The target was a bacterial response regulator, a type of protein that relays signals in two-component systems. The site was a patch of helix surface and adjoining loops, with exposed hydrophobic side chains bordered by polar and charged ones.

Target sequence: MEENHNQKGKKLILLVEDEITIATLMKLRLEEAGYEVITASDGFLAISLARSKKPDLILLDLMLPKLDGFTVCKLIKSSDTTKNIPIIAVTARVSPQDMERGFEVGCDAYLTKPTDFPTLLNKISELLKNKNETSPPESSKPE

Starting design, a 64-residue minibinder: SPGEEGVTEEQREILIDFGEDQIREVKENGGSPEDIEEAEKAIEVLAEYLPEEAVERLRELLAQ

Predicted complex (target, then binder):
Amino acid sequence: MEENHNQKGKKLILLVEDEITIATLMKLRLEEAGYEVITASDGFLAISLARSKKPDLILLDLMLPKLDGFTVCKLIKSSDTTKNIPIIAVTARVSPQDMERGFEVGCDAYLTKPTDFPTLLNKISELLKNKNETSPPESSKPE
Amino acid sequence: SPGEEGVTEEQREILIDFGEDQIREVKENGGSPEDIEEAEKAIEVLAEYLPEEAVERLRELLAQ
Repeated sequence: MEENHNQKGKKLILLVEDEITIATLMKLRLEEAGYEVITASDGFLAISLARSKKPDLILLDLMLPKLDGFTVCKLIKSSDTTKNIPIIAVTARVSPQDMERGFEVGCDAYLTKPTDFPTLLNKISELLKNKNETSPPESSKPE
Repeated sequence: SPGEEGVTEEQREILIDFGEDQIREVKENGGSPEDIEEAEKAIEVLAEYLPEEAVERLRELLAQ
């Protein structure tokens, strides 16, 4: 079977969140919205799962213990295998400097906690659509 | 600062595997200067979490 989990009909989200109660609630809400969700409770597991599972999108708390989310994002974006996975930062870090750093290390969007869930879902949908539009020329393939 | 919260041996192994896989990707893709520079930056980040010997091994592997 090809490496295409789109054959399963659902997009796969990696949720990186160290608080189990928050991770459980967010996973449930994302699944209700039609996504498949895997979770990582720290940055090391996030890196491992990004490579092994190749999710369609990553929700990333920047305030992780030991290996923080800025570092996680920078590492994921440094590899050809994972650099094209959209990353939404979801974090309590609200300063303009933190937001600028988030985009500098490669985050594709930046949302602050507490997260308005409809806003999060809209951003996920937007980034998943943009992922599909990176290649097509203006005209259809001639063949 | 002296953050001595232990990175476990399993966690270090995850980072080493990441570095090795990225180096393999660089070589499989032809080793462009841009890709090599990205791998060097990644190794520099990993060096904050890995023993010096592991970092040296990754750098040697990239240089092959």

Binder helix 1 ran from target F44 past I47 and R51 to the S79–T81 loop, while helix 2 lay against target L67, K74 and L75. All structures and binding effects here were computed, and none was tested by experiment. Each mutant was built on the working design, the best so far, and compared with it.

## Mutant 1

L15I+E25D+N29F+L46A changed binder residues that touched target F44 (L15) and L75 (L46), formed a salt bridge with R51 (E25) and hydrogen-bonded to D80 (N29). Following these mutations, the complex showed severely impaired predicted binding. No reliable arrangement emerged, so no single mutation could be blamed, though the shorter D25 may have fallen short of target R51.

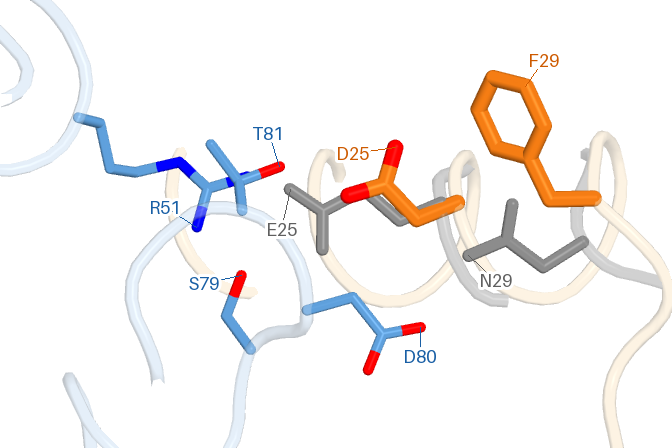
E25D and N29F laid onto the earlier design's structure near target R51, S79, D80 and T81, with old side chains gray, new ones orange and target residues blue. The close-ups each come from a single predicted structure, whose polar contacts are dashed; only those that persist from model to model count as bonds in the text.

## Mutant 2

Q22T+L46F+Y49W replaced a hydrogen bond to target S78 (Q22) and contacts with L75 (L46) and L67 (Y49). The variant was expected to bind far less tightly than the working design. Its placement was uncertain; two larger rings on helix 2 may have crowded the interface.

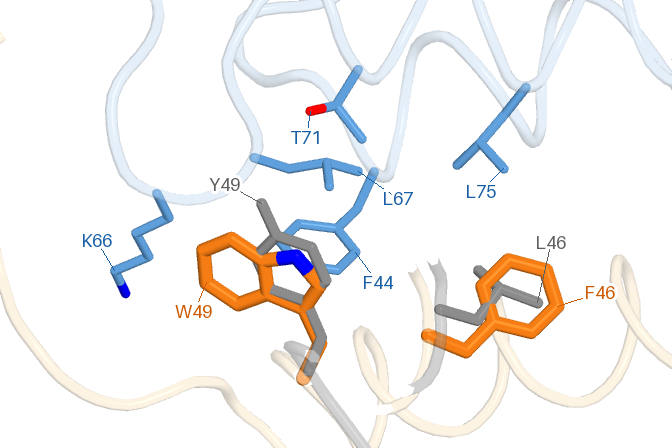
Y49W and L46F near target F44, K66, L67, T71 and L75.

## Mutant 3

F18Y added a hydroxyl to the binder ring that sat among target I47, R51 and L75. Upon this mutation, the complex was predicted to form much less readily. The model gave no dependable binding mode. The hydroxyl probably lacked room or a hydrogen-bond partner in this largely nonpolar spot.

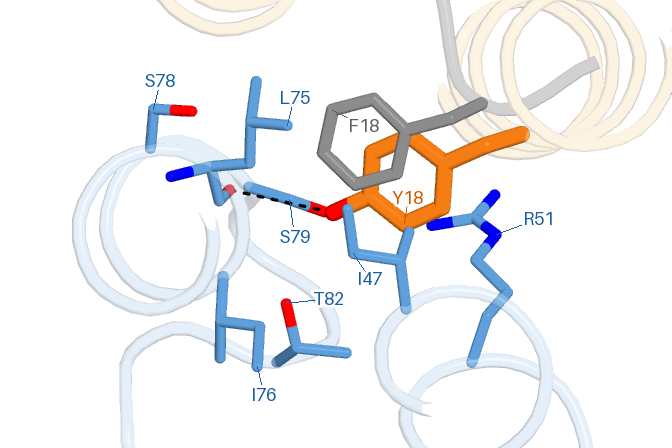
F18Y among target I47, R51, L75, I76, S78 and S79.

## Mutant 4

D21Y removed a binder carboxylate that formed a salt bridge with target R51. The computed call was worse. Y21 rested against target R51 and T81, while binder F18 lost its contact with R51. The ring apparently did not make up for the lost charge pair.

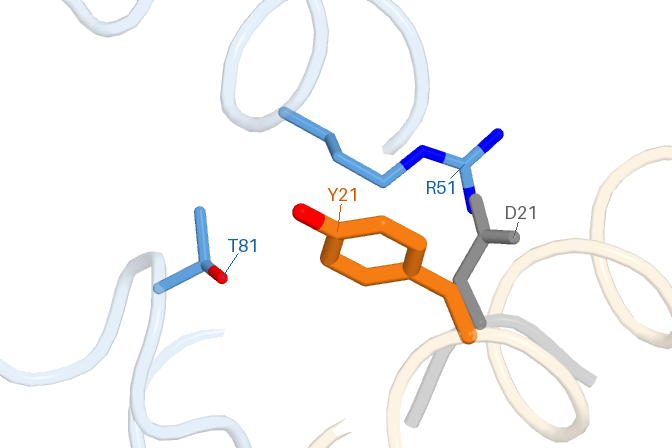
D21Y beside target R51 and T81.

## Mutant 5

N29D+L46I+Y49K altered the hydrogen bond to target D80 (N29) and the contacts with L75 (L46) and L67 (Y49). This form of the binder gripped the target less tightly in the model. I46 still touched target L75, and K49 kept L67 while hydrogen-bonding to the K66 backbone. D29, however, faced target D80 with a like charge, a plausible contributor to the loss.

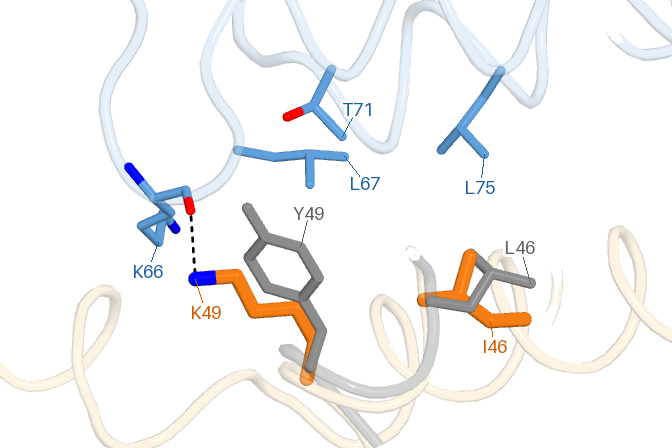
Y49K and L46I near target K66, L67, T71 and L75.

## Mutant 6

A42I enlarged a helix 2 residue that only grazed target L75 and S78. Following A42I, the complex showed greatly improved predicted binding. I42 sat firmly against both residues, probably filling space that alanine had left empty. Elsewhere, binder E25 lost its hydrogen bond to target T81, and binder D35 no longer lay close to target D80. This became the working design.

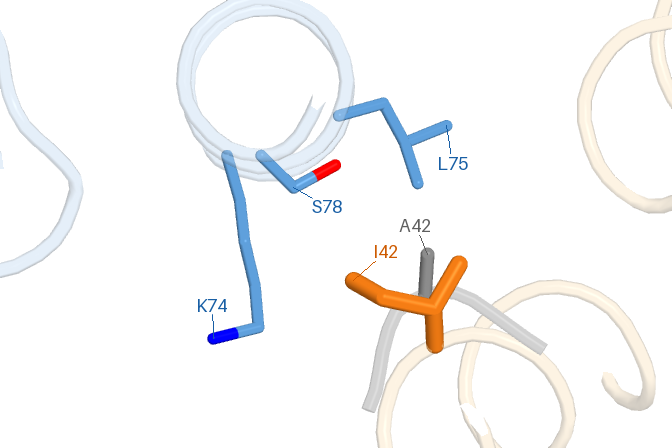
A42I beside target K74, L75 and S78.

## Mutant 7

Q11E+Q22D+E38G changed Q11, which touched target F44; Q22, which hydrogen-bonded to target S78; and E38, which had no lasting contact. The variant was expected to bind more tightly than the working design. E11 kept target F44 and gained a salt bridge with K66, D22 hydrogen-bonded to S79, and G38 brushed S78. Binder D35 was again close to target D80. The new charge pair may have helped, but it was not tested alone. All three mutations were carried forward.

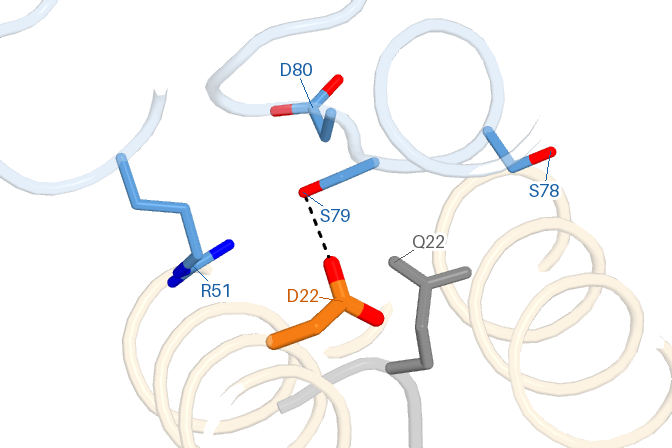
Q22D near target R51, S78, S79 and D80.

## Mutant 8

E11Y+F18Q+D22N replaced the binder's partners for target K66 (E11), I47 and L75 (F18), and S79 (D22). Upon these mutations, the modeled complex formed far less readily, and no convincing structure resulted. Losing the salt bridge and making the central hydrophobic residue polar could both have contributed.

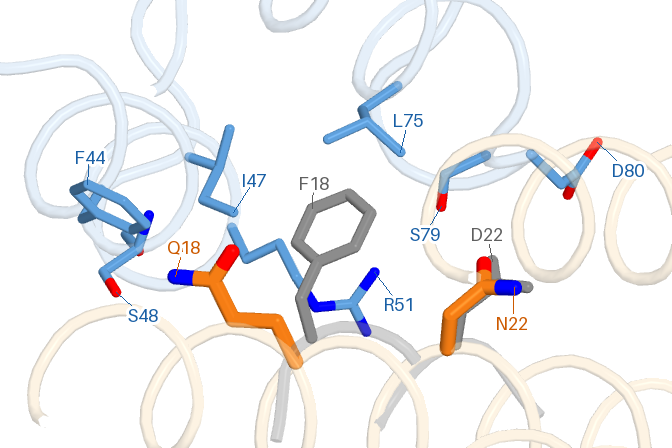
F18Q and D22N laid onto the earlier design's structure near target F44, I47, R51, L75, S79 and D80.

## Mutant 9

F18R+E25D+D35N altered the ring against target I47 and L75 (F18), the salt bridge to R51 (E25) and the acid beside D80 (D35). The predicted call was much worse. The binder could not be placed reliably. R18 would have put a positive charge in a nonpolar spot near target R51, which probably suited it poorly.

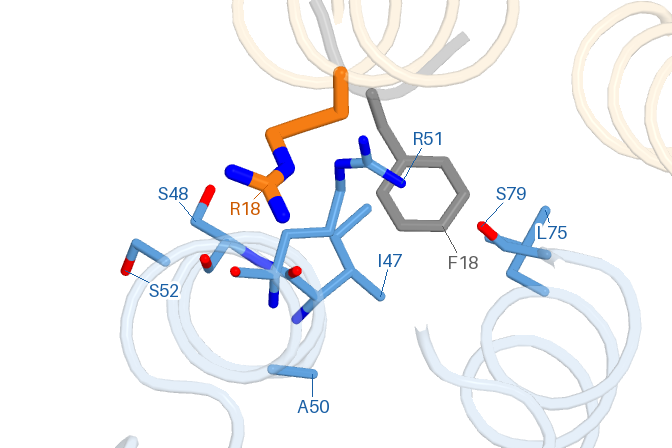
F18R laid onto the earlier design's structure near target I47, R51, L75 and S79.

## Mutant 10

G6L+I14R+I42N changed a loop glycine that skimmed target K66, along with isoleucines against F44 and I47 (I14) and against L75, S78 and S79 (I42). This form was predicted to grip the target far less tightly. Its position was unresolved, perhaps because two hydrophobic contacts had become charged or polar at once.

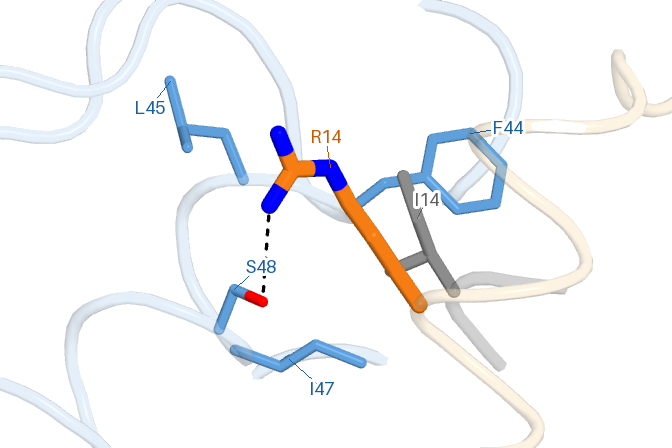
I14R near target F44, L45, I47 and S48.

## Mutant 11

E4D+E25D+D35E+I42L made conservative swaps at E4, which had no stable contact; E25, paired with target R51; D35, beside target D80; and I42, against target L75, S78 and S79. Following these mutations, computed binding was strongly impaired. D25 touched target T81 but lost the salt bridge, L42 retained only S78, and E35 still faced D80. Binder I14 also lost target I47. Side-chain length and branching seemed to matter even with the chemistry preserved.

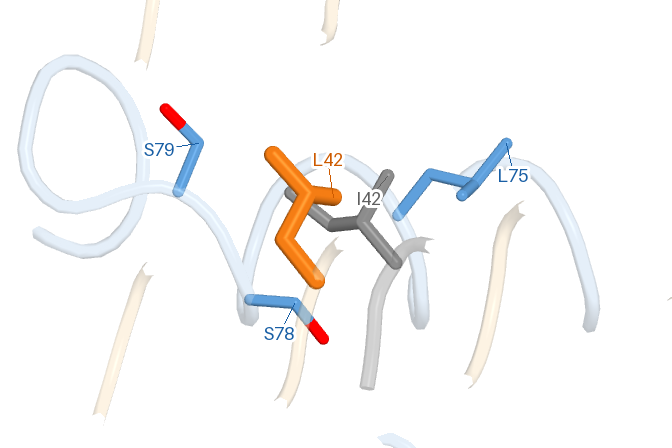
I42L beside target L75, S78 and S79.

## Mutant 12

E11I+D22E+D35G replaced the salt bridge to target K66 (E11), the hydrogen bond to S79 (D22) and the acid next to D80 (D35). The variant was expected to bind much less tightly than the working design. No trustworthy complex was obtained, leaving the cause open, although I11 could not have kept the charge pair.

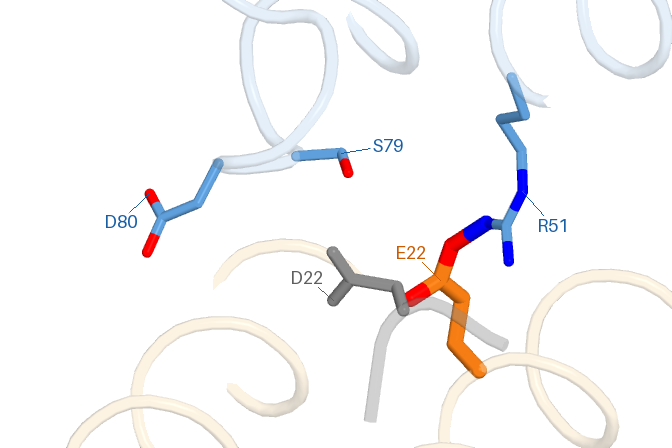
D22E near target R51, S79 and D80.

## Mutant 13

V7L+D35S+V45T+E48P changed V7, against target F44; D35, beside target D80; V45, against target K74 and L75; and E48, which made no consistent contact. Upon these mutations, the complex was predicted to form more readily. L7 reached target K66 as well as F44, and S35 hydrogen-bonded to D80. T45 kept only target L75, and P48 stayed out of the interface. Trading repulsion for a hydrogen bond was a plausible benefit, though the credit could not be divided. This became the working design.

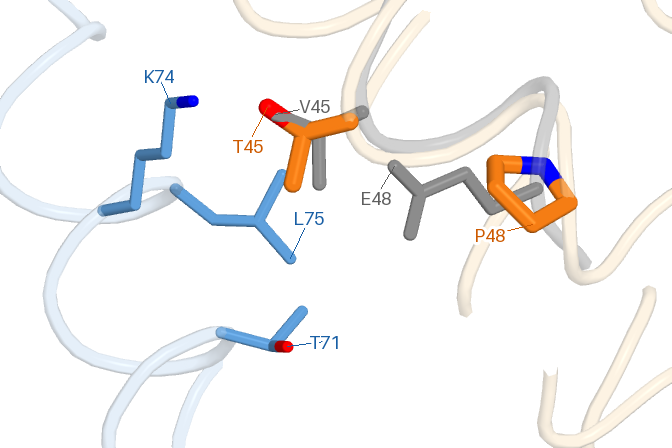
V45T and E48P near target T71, K74 and L75.

## Mutant 14

E11T+D21G+E25R replaced the binder acids paired with target K66 (E11) and R51 (E25), plus D21, by then only marginally touching R51. The computed call was far worse. T11 kept target F44, R25 kept T81 and G21 grazed R51, but both salt bridges were gone. Binder F18 gained a backbone hydrogen bond to target R51, while G6 lost its bond to K66 and L15 lost L67. The missing charge pairs probably drove the decline.

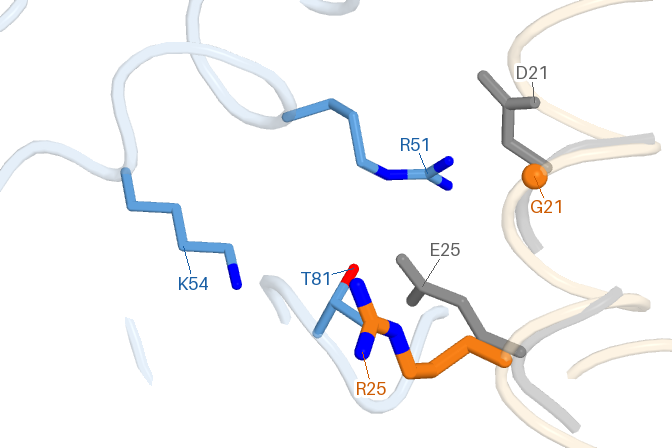
E25R and D21G near target R51, K54 and T81.

## Mutant 15

D22F put a ring where the binder had hydrogen-bonded to target S79. This form gripped the target much less tightly in the prediction. F22 lay against target S78 and S79 without that bond. The salt bridge to target R51 passed from binder E25 to D21, binder I14 and L15 lost target I47 and L67, and binder E11 neared the like-charged target D42. The bulky ring seemed to shift contacts along the whole helix.

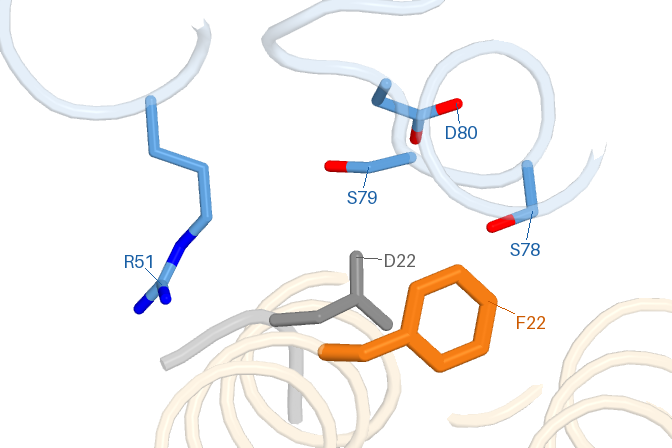
D22F near target R51, S78, S79 and D80.

## Mutant 16

D22W placed a still larger ring at the same contact with target S79. Following D22W, the complex showed sharply impaired predicted binding. No credible arrangement was found, consistent with this polar edge having little room for aromatic bulk.

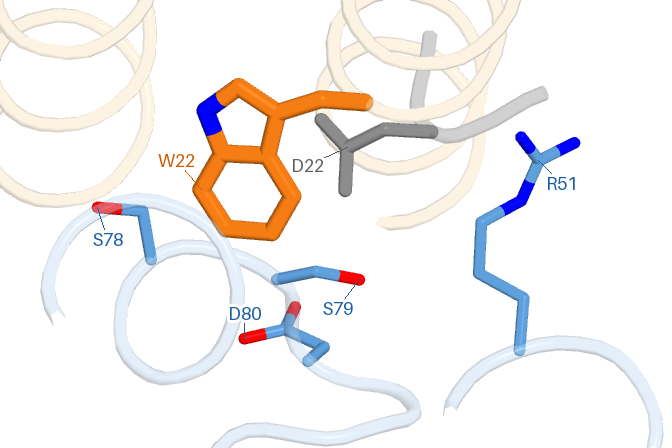
D22W near target R51, S78, S79 and D80.

## Mutant 17

L15M+F18M+K41Y changed L15, against target F44 and L67; F18, against target I47 and L75; and K41, which hardly reached target S78. The variant was expected to bind far less tightly than the working design. The model did not settle on a structure. Flexible methionines may have fitted less well than leucine and phenylalanine, but an effect of Y41 could not be excluded.

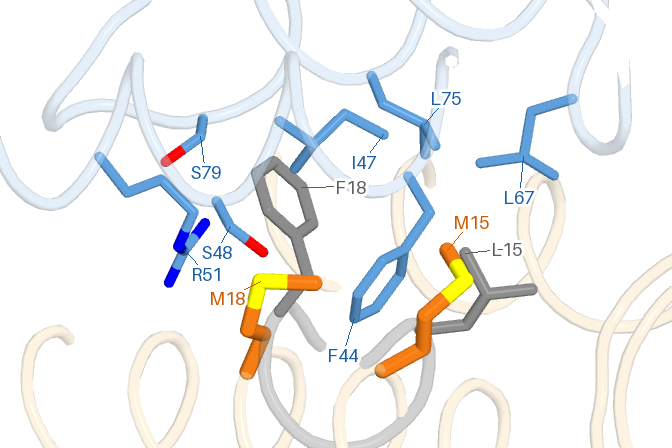
F18M and L15M near target F44, I47, R51, L67 and L75.

## What the predictions favored

The best design was mutant 13, which carried V7L+Q11E+Q22D+D35S+E38G+A42I+V45T+E48P. It had a confidently modeled interface and was predicted to bind far better than the start.

Final sequence: SPGEEGLTEEEREILIDFGEDDIREVKENGGSPESIEGAEKIIETLAPYLPEEAVERLRELLAQ

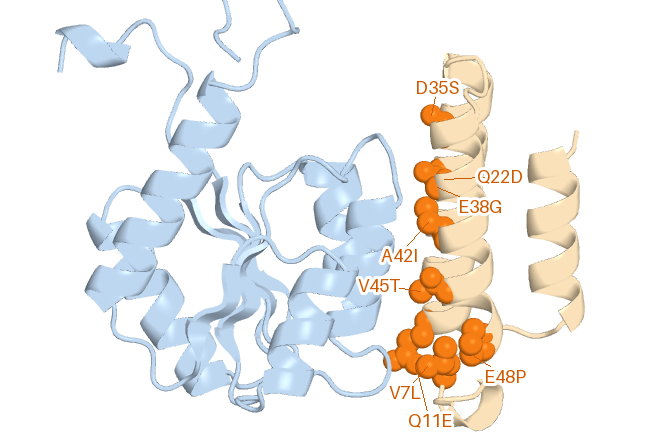
The whole final complex, with the target pale blue, the binder pale orange and side chains that differ from the start as orange spheres.

The predictions favored a closely fitted hydrophobic center. Binder L7, I14 and L15 covered target F44, F18 spanned target I47 and L75, and I42, T45 and L46 gathered around target L75, with Y49 on target L67 and T71. Isoleucine at binder position 42 was the only gain traced to a single mutation. Every replacement of F18 fared far worse, including tyrosine on its own.

Around that center, the models favored glutamates at binder positions 11 and 25 to pair with target K66 and R51, and small hydrogen-bonding residues at 22 and 35, aspartate for target S79 and serine for target D80. They argued against aromatic rings at 21 and 22. Less directly, since these mutations came in combinations, they also disfavored shortening or reversing the charge of E25, placing polar side chains at 14 or 42, and adding an acid at 29 opposite target D80.